Biochemist: The target is general stress protein 14 (GSP14): MNVLIINGHSAMETSKANKAILEEVKRLLPEVEISELQALYPNYQFDIVAEQAKLVKADVIVWQFPLNWYSVPALLKKWIDDVFAFGFAYDTAYQLEGKKLLLSFTTGAPEEAYQKCPISNFFYPHRQTANFTKMEFLDPVVSYAMHYEPNVMPKEALLAVQQKAKEHAARLVAQINKIS

The starting minibinder is: SNEEELEELREQYERAAERLRELGEEYDELEEALEEDGGSEELEEAMAAVLRQIAAVYSLLQSLAARMWLAEN

Folding the sequences together gives this model.
């Protein structure tokens, strides 16, 4: 089973959580392929053919990101817009058909902030993307209250975020292993 | 009352904050011991337990802060 993680975080130096999650995932799944969007495409100009080739080989596609304004970050959104192209992902061909889409994301705010608008409401656009491209949308893995601000927050906050990132990675890997 | 609920939440927050500080001190002691001992299994298990407690108490602090905000707004 081939797993591809799309790292949609555009500001890795300011998010300890996303970095810690992916470091632990690499430890738990050493054969995982990761498309590091910020490192590969800092100008938001994607090699569409190369990204599509990675997707074709994958059985499970993971979008890893922080929730930015209740959605994916701009870098990941632009990647989706460009890479999920006509004649590849939909219309005249469905080359993603039968693959699994798994969202793996963090929020800065605690879970209580989503009482009036449950977190699941923000899955719907991505579930519909999966439906339209004939992928299976899996239950997302979410971790709340993962914000850490260097030089403002105490070290115990960083230790907590790092431990929660390890636990998030374990849940993500467990979800992946259940597929097969 | 709303004021009584807020006072109880503040007291819980203060106790959890004190517990987090104590866990931070335990972390520091274990980190120093691991450097001296070269990483015994017993010390590593104790460190893993402290880190899980830090994460749990920090999550409780974030939850209490959010609940106090909601009670005021």
């Amino acid at each position: 089973m081939n797993v591809l993680i799309i790292n949609g975080h555009s500001a890795m130096e300011t998010s300890k959580a996303n970095k810690a999650i992916l470091e632990e995932v690499k430890r738990l799944l050493p054969e995982v392929e990761i498309s590091e969007l910020q490192a590969l495409y800092p100008n938001y100009q994607f090699d569409i053919v190369a990204e599509q080739a990675k997707l074709v080989k994958a059985d499970v596609i993971v979008w890893q990101f922080p929730l930015n304004w209740y959605s994916v970050p701009a870098l990941l959104k632009k990647w989706i817009d460009d890479v999920f192209a006509f004649g590849f992902a939909y219309d005249t061909a469905y080359q993603l058909e039968g693959k699994k889409l798994l969202l793996s994301f963090t929020t800065g705010a605690p879970e209580e902030a989503y009482q009036k608008c449950p977190i699941s409401n923000f899955f719907y656009p991505h579930r519909q993307t999966a439906n339209f491209t004939k992928m299976e949308f899996l239950d997302p893995v979410v971790s709340y209250a993962m914000h850490y601000e260097p030089n403002v927050m105490p070290k115990e906050a960083l230790l907590a975020v790092q431990q929660k990132a390890k636990e998030h990675a374990a849940r993500l890997v467990a979800q992946i292993n259940k597929i097969s | 009352s709303n004021e009584e609920e807020l006072e109880e939440l503040r007291e819980q927050y203060e106790r959890a904050a004190e517990r987090l500080r104590e866990l931070g001190e335990e972390y520091d002691e274990l980190e120093e011991a691991l450097e001296e001992d070269g990483g015994s299994e017993e010390l590593e298990e104790a460190m893993a337990a402290v880190l899980r407690q830090i994460a749990a108490v920090y999550s409780l602090l974030q939850s209490l802060a959010a609940r106090m905000w909601l009670a005021e707004n």

Where do they meet?

Structural biologist: Mainly along the target helix spanning K155 to E167, and around P110, E112 and A145. Residues numbered above 100 are the target's; the rest are the binder's. From binder helix 1, L20 and Y27 lie against E156 and L159, and D28 forms a salt bridge with K155. Helix 2 supplies the other contacts, from L51 to A66. All structures and binding effects here are computed, and none has been tested experimentally.

Biochemist: With the start as our incumbent, how does Q62->A/L70->F bind by comparison?

Structural biologist: Much more weakly, by prediction. In helix 2, Q62 rests on A145, while L70 only grazes E112 and Q115. Alanine may give up that A145 contact, but the variant has no reliable pose in which to check.

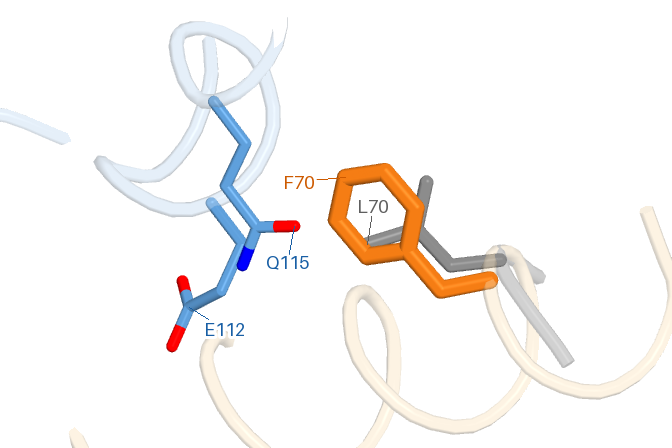
L70->F overlaid on the incumbent's pose near E112 and Q115, with the old side chain gray, the new one orange and target residues blue. These views use one predicted model apiece and draw its polar contacts as dashes; only those that persist from model to model count as bonds in the text.

Biochemist: Does R67->D/L70->H weaken or strengthen the association?

Structural biologist: It is predicted to weaken it greatly. Both helix 2 positions brush E112 before and after, so the contacts explain little. Aspartate beside the target's glutamate could be repulsive.

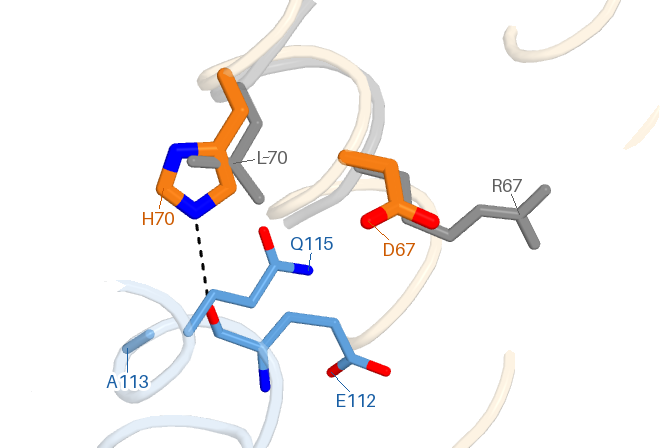
R67->D/L70->H near E112, A113 and Q115.

Biochemist: Would I regret ordering Y58->I/A66->I/L70->M?

Structural biologist: Probably; predicted binding gets far worse, with no dependable pose. Y58 covers A157 and A160, and A66 sits against E112, all from helix 2. Isoleucine may be a poor substitute for a broad ring over those small target side chains.

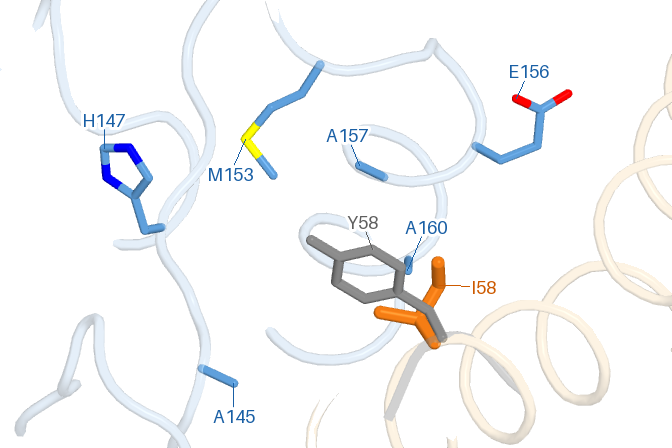
Y58->I overlaid on the incumbent's pose near A145, M153, A157 and A160.

Biochemist: With L20->A/D28->T, does the binder hold on any differently?

Structural biologist: Yes, it is expected to lose much of its hold, and its placement becomes uncertain. Alanine offers less surface to E156, and neutral threonine cannot form a salt bridge with K155, so helix 1 plausibly loses two anchors.

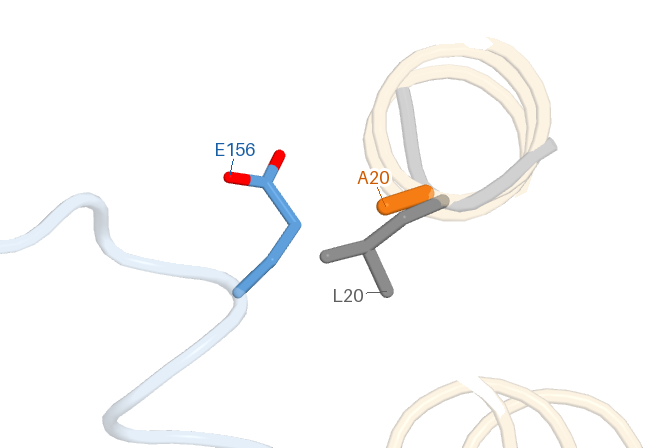
L20->A overlaid on the incumbent's pose beside E156.

Biochemist: Would R52->K/I54->T/Q62->F be an upgrade?

Structural biologist: No, a large predicted downgrade, without a trustworthy pose. In helix 2, R52 only skims Q163 and E167, but I54 lies against L159 and A160. Smaller, polar threonine may suit that nonpolar patch badly, though the new ring at 62, near A145, could also contribute.

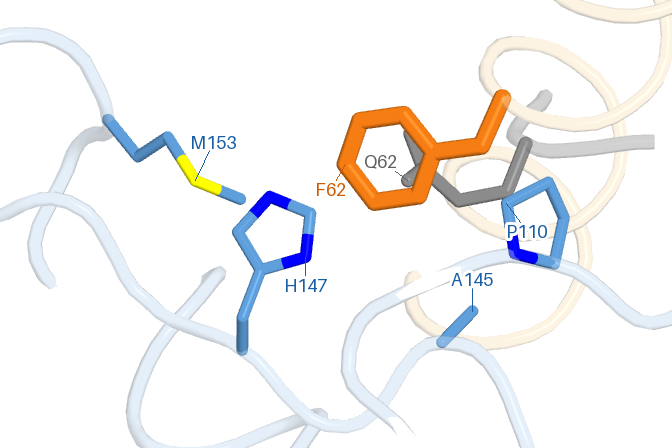
Q62->F near P110, A145, H147 and M153.

Biochemist: Say we engineer in L20->E/R52->G/R67->Y. Gain, loss or no real change?

Structural biologist: A large computed loss, with the binding mode unresolved. Glutamate replaces the leucine facing E156, potentially bringing like charges together. Both arginines make only glancing contacts, but glycine could destabilize helix 2.

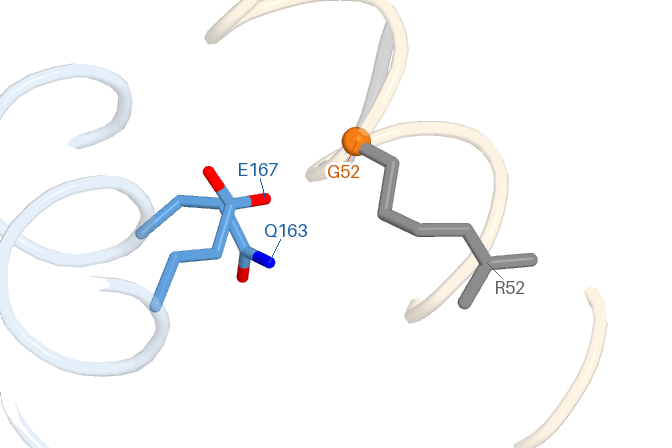
R52->G overlaid on the incumbent's pose near Q163 and E167.

Biochemist: How does S63->G/A66->R/L70->Y compare with the incumbent?

Structural biologist: It is predicted to bind far more weakly, and no convincing pose emerges. All three helix 2 positions face E112. Glycine removes the hydroxyl that S63 bonds to it and may loosen the helix, while arginine, despite its complementary charge, may be too bulky in place of A66.

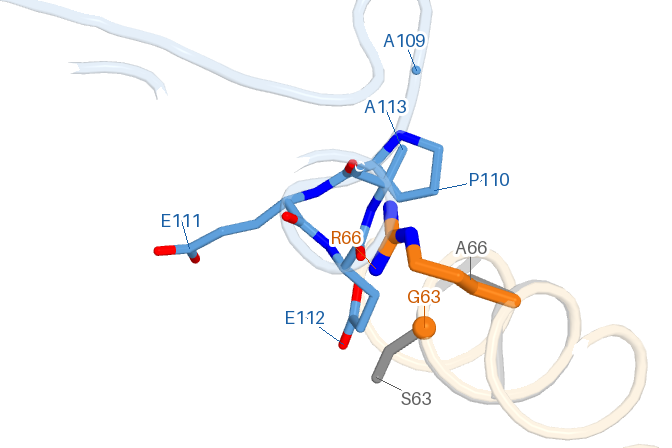
S63->G/A66->R overlaid on the incumbent's pose near P110, E111 and E112.

Biochemist: Does G24->A/L51->A strengthen or weaken things?

Structural biologist: It weakens predicted binding sharply. A24 in helix 1 now presses on E156, which glycine hardly reached, and R52 settles against Q163. But shortening L51 in helix 2 loses L159 and leaves only a faint touch on Q163. That lost hydrophobic contact is the likelier cause.

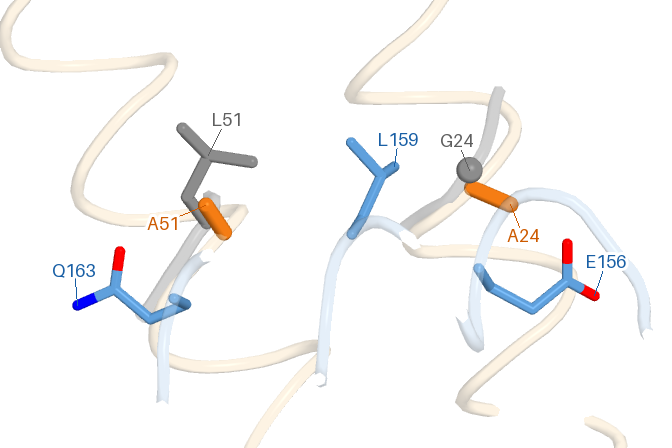
G24->A/L51->A near E156, L159 and Q163.

Biochemist: Is L51->F/R52->L an order I'd regret?

Structural biologist: Probably; modeled binding falls steeply, and the pose is unreliable. Phenylalanine stays hydrophobic but may not fit where leucine meets L159 and Q163. The other edit removes a positive charge near E167.

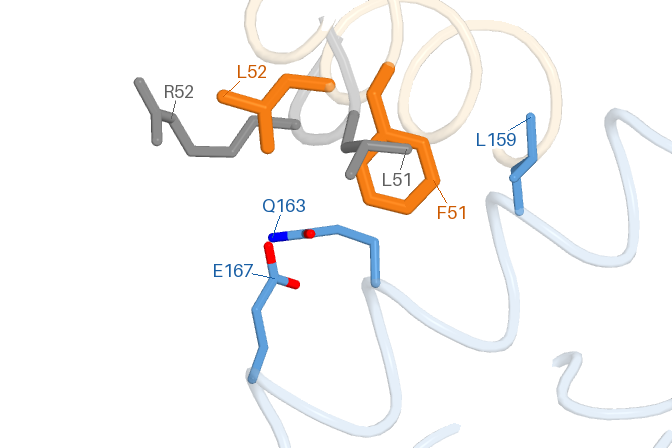
L51->F/R52->L near L159, Q163 and E167.

Biochemist: If we swap in L20->F/S63->A, does the hold change?

Structural biologist: Yes, it is predicted to hold on better, and this becomes the incumbent. F20 keeps E156 and reaches A157, suggesting that a ring covers this surface more fully. A63 trades serine's hydrogen bond for packing against E112. Elsewhere, Y58 gains M153 and a hydrogen bond to the H147 backbone, and Q62 gains P110, while A66 eases off E112. Neither edit can be credited alone.

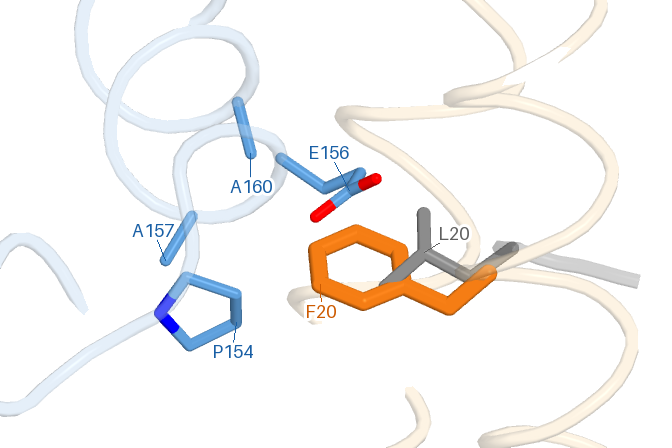
L20->F near P154, E156, A157 and A160.

Biochemist: Suppose someone adds F20->L/Y58->F/Q62->A to that. An upgrade?

Structural biologist: No, a predicted downgrade. L20 loses A157, and A62 keeps P110 but loses A145. F58 retains the packing on M153, A157 and A160, but has no hydroxyl to bond with H147. Any of these losses could be responsible.

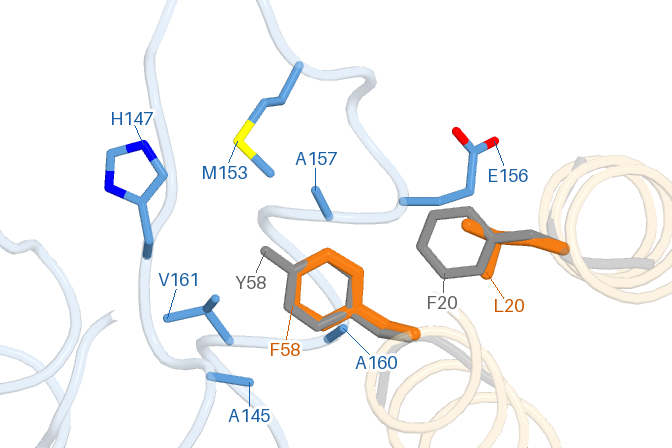
F20->L/Y58->F near A145, H147, M153, E156 and A157.

Biochemist: Gain, loss or no real change for Y27->F/A55->R?

Structural biologist: A large predicted loss. F27 still meets L159. R55 in helix 2 keeps Q163, adds K164 and forms a salt bridge with E167, while A66 regains E112. However, S59 loses its hydrogen bond to K164, and Y58 switches its backbone partner from H147 to A145. Arginine may be nudging the helix out of place, though the contacts don't clearly account for so big a drop.

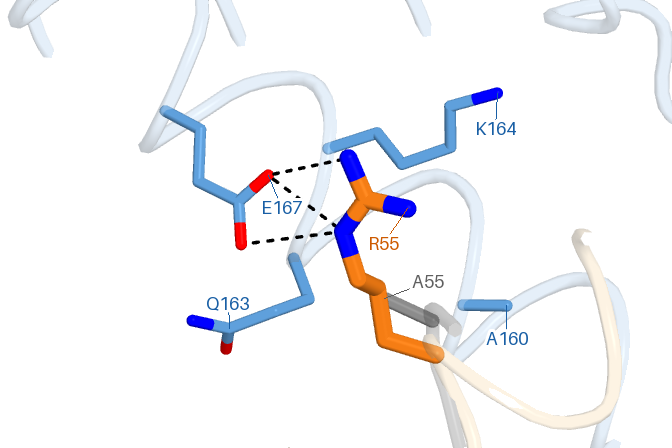
A55->R near A160, Q163, K164 and E167.

Biochemist: Describe how F20->Y/Y58->W/S59->Y binds relative to the incumbent.

Structural biologist: Far more weakly, in the prediction, with no credible pose. Every side chain grows: at 20 beside E156 and A157, at 58 beside M153 and A160, and at 59, where serine hydrogen-bonds to K164. Crowding is a reasonable guess.

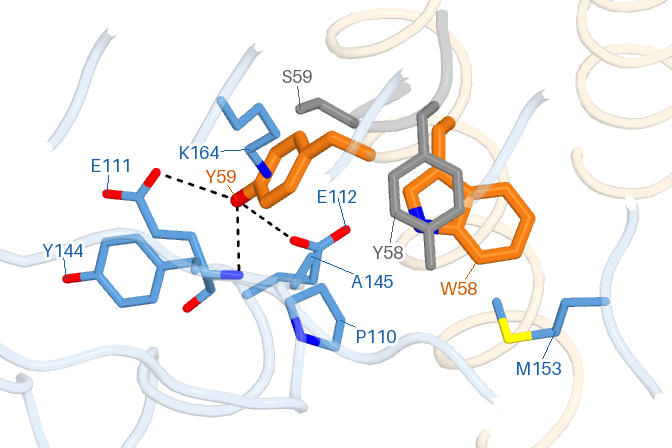
Y58->W/S59->Y near P110, A145, M153 and K164.

Biochemist: Does Y58->F/S59->D/A66->V weaken or strengthen the association?

Structural biologist: It strengthens predicted binding, and all three edits carry forward in the new incumbent. F58 gives up the H147 hydrogen bond but adds A145 and V161 to M153, A157 and A160, a nonpolar set suited to phenylalanine. D59 turns the hydrogen bond with K164 into a salt bridge. V66 packs against P110 and E112, which alanine only grazed, and R67 now pairs with E112. F58 also appeared in a losing variant, so the credit belongs to the combination.

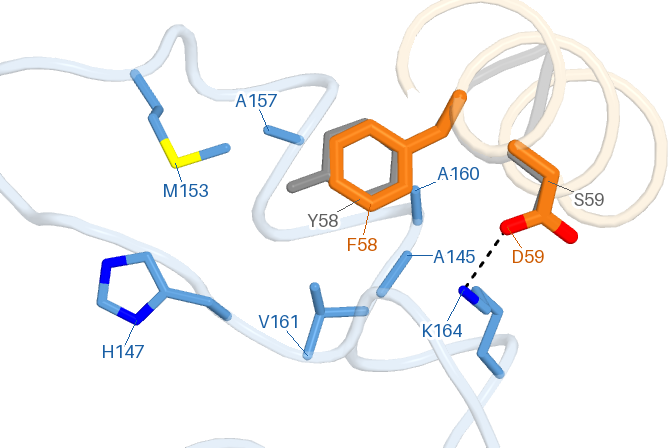
Y58->F/S59->D near A145, M153, A157, A160, V161 and K164.

Biochemist: Would I regret ordering F20->L/Y27->K/F58->V on that background?

Structural biologist: Probably; expected binding is far worse, and the binder cannot be placed reliably. Both rings around A157 give way to smaller side chains, and charged lysine replaces the tyrosine against L159. Much of the hydrophobic cover is presumably lost.

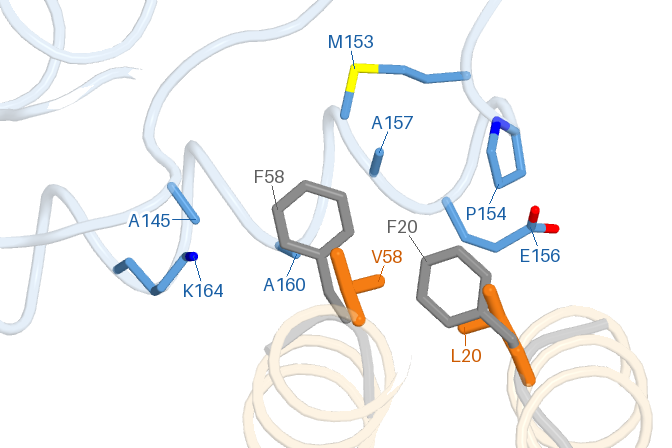
F20->L/F58->V near M153, E156, A157 and A160.

Biochemist: Does the binder hold on differently with F20->L/I54->F/A55->V?

Structural biologist: Yes, its predicted hold is far poorer, with no dependable pose. Leucine at 20 fell short of A157 in earlier designs. Added bulk at 54 and 55 may also keep helix 2 from seating against L159, A160 and Q163.

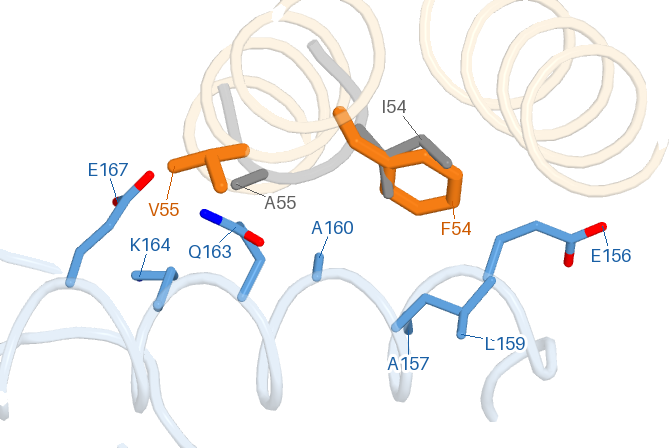
I54->F/A55->V near L159, A160 and Q163.

Biochemist: Would swapping in D28->K/R52->H/A55->G be an upgrade?

Structural biologist: No, a major computed downgrade, leaving the pose in doubt. Lysine puts a positive charge where D28 pairs with K155. Glycine removes the methyl against Q163 and may loosen helix 2, while the effect of histidine at the edge is unclear.

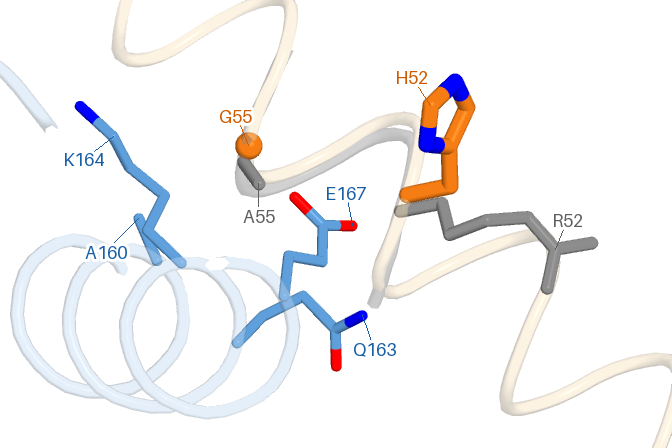
R52->H/A55->G near A160, Q163, K164 and E167.

Biochemist: Say we engineer in D28->E/A63->I/R67->S. Gain, loss or no real change?

Structural biologist: A large predicted loss, again without a reliable pose. Glutamate keeps the charge facing K155 but changes the reach. Isoleucine may crowd E112 where A63 fits, and serine cannot keep R67's salt bridge to that residue.

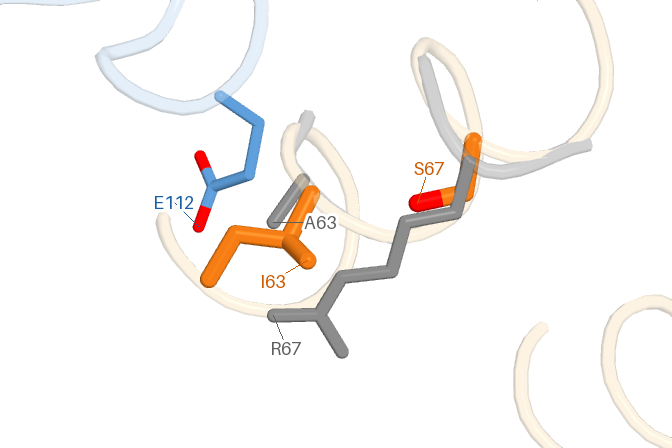
A63->I/R67->S overlaid on the incumbent's pose beside E112.

Biochemist: Which design comes out best overall?

Structural biologist: The one carrying L20->F/Y58->F/S59->D/S63->A/A66->V. It is predicted to bind far better than the start, with a confidently modeled interface. Its sequence is: SNEEELEELREQYERAAERFRELGEEYDELEEALEEDGGSEELEEAMAAVLRQIAAVFDLLQALAVRMWLAEN

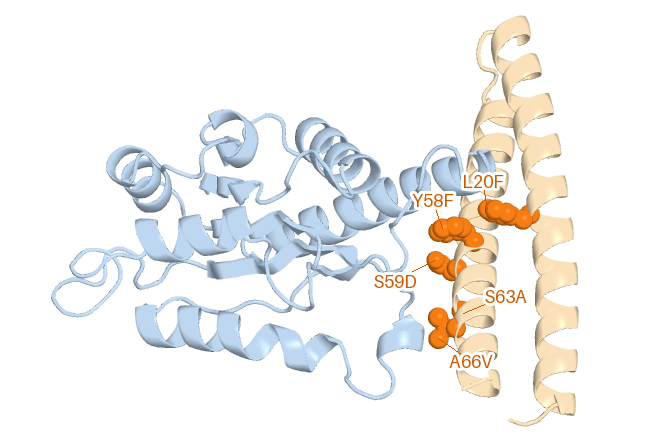
The whole final complex, with the target pale blue, the binder pale orange and side chains that differ from the start as orange spheres.

Biochemist: So what does this target want from a binder?

Structural biologist: The predictions favor a closely fitted hydrophobic center. Binder F20 covers E156 and A157, and F58 fills the patch formed by A145, M153, A157, A160 and V161. Y27, L51 and I54 surround L159. Small alanines suit 55 and 63, against Q163 and E112, while Q62 and V66 meet P110. Around this center, they favor complementary charges: D28 for K155, D59 for K164 and R67 for E112.

They argue against shrinking the hydrophobic anchors, adding bulk at 51, 54, 55 or 63, putting glycine in helix 2 and facing like charges together. An extra salt bridge is no guarantee either, as R55 shows. Since every variant combines edits, each single-position preference remains an inference.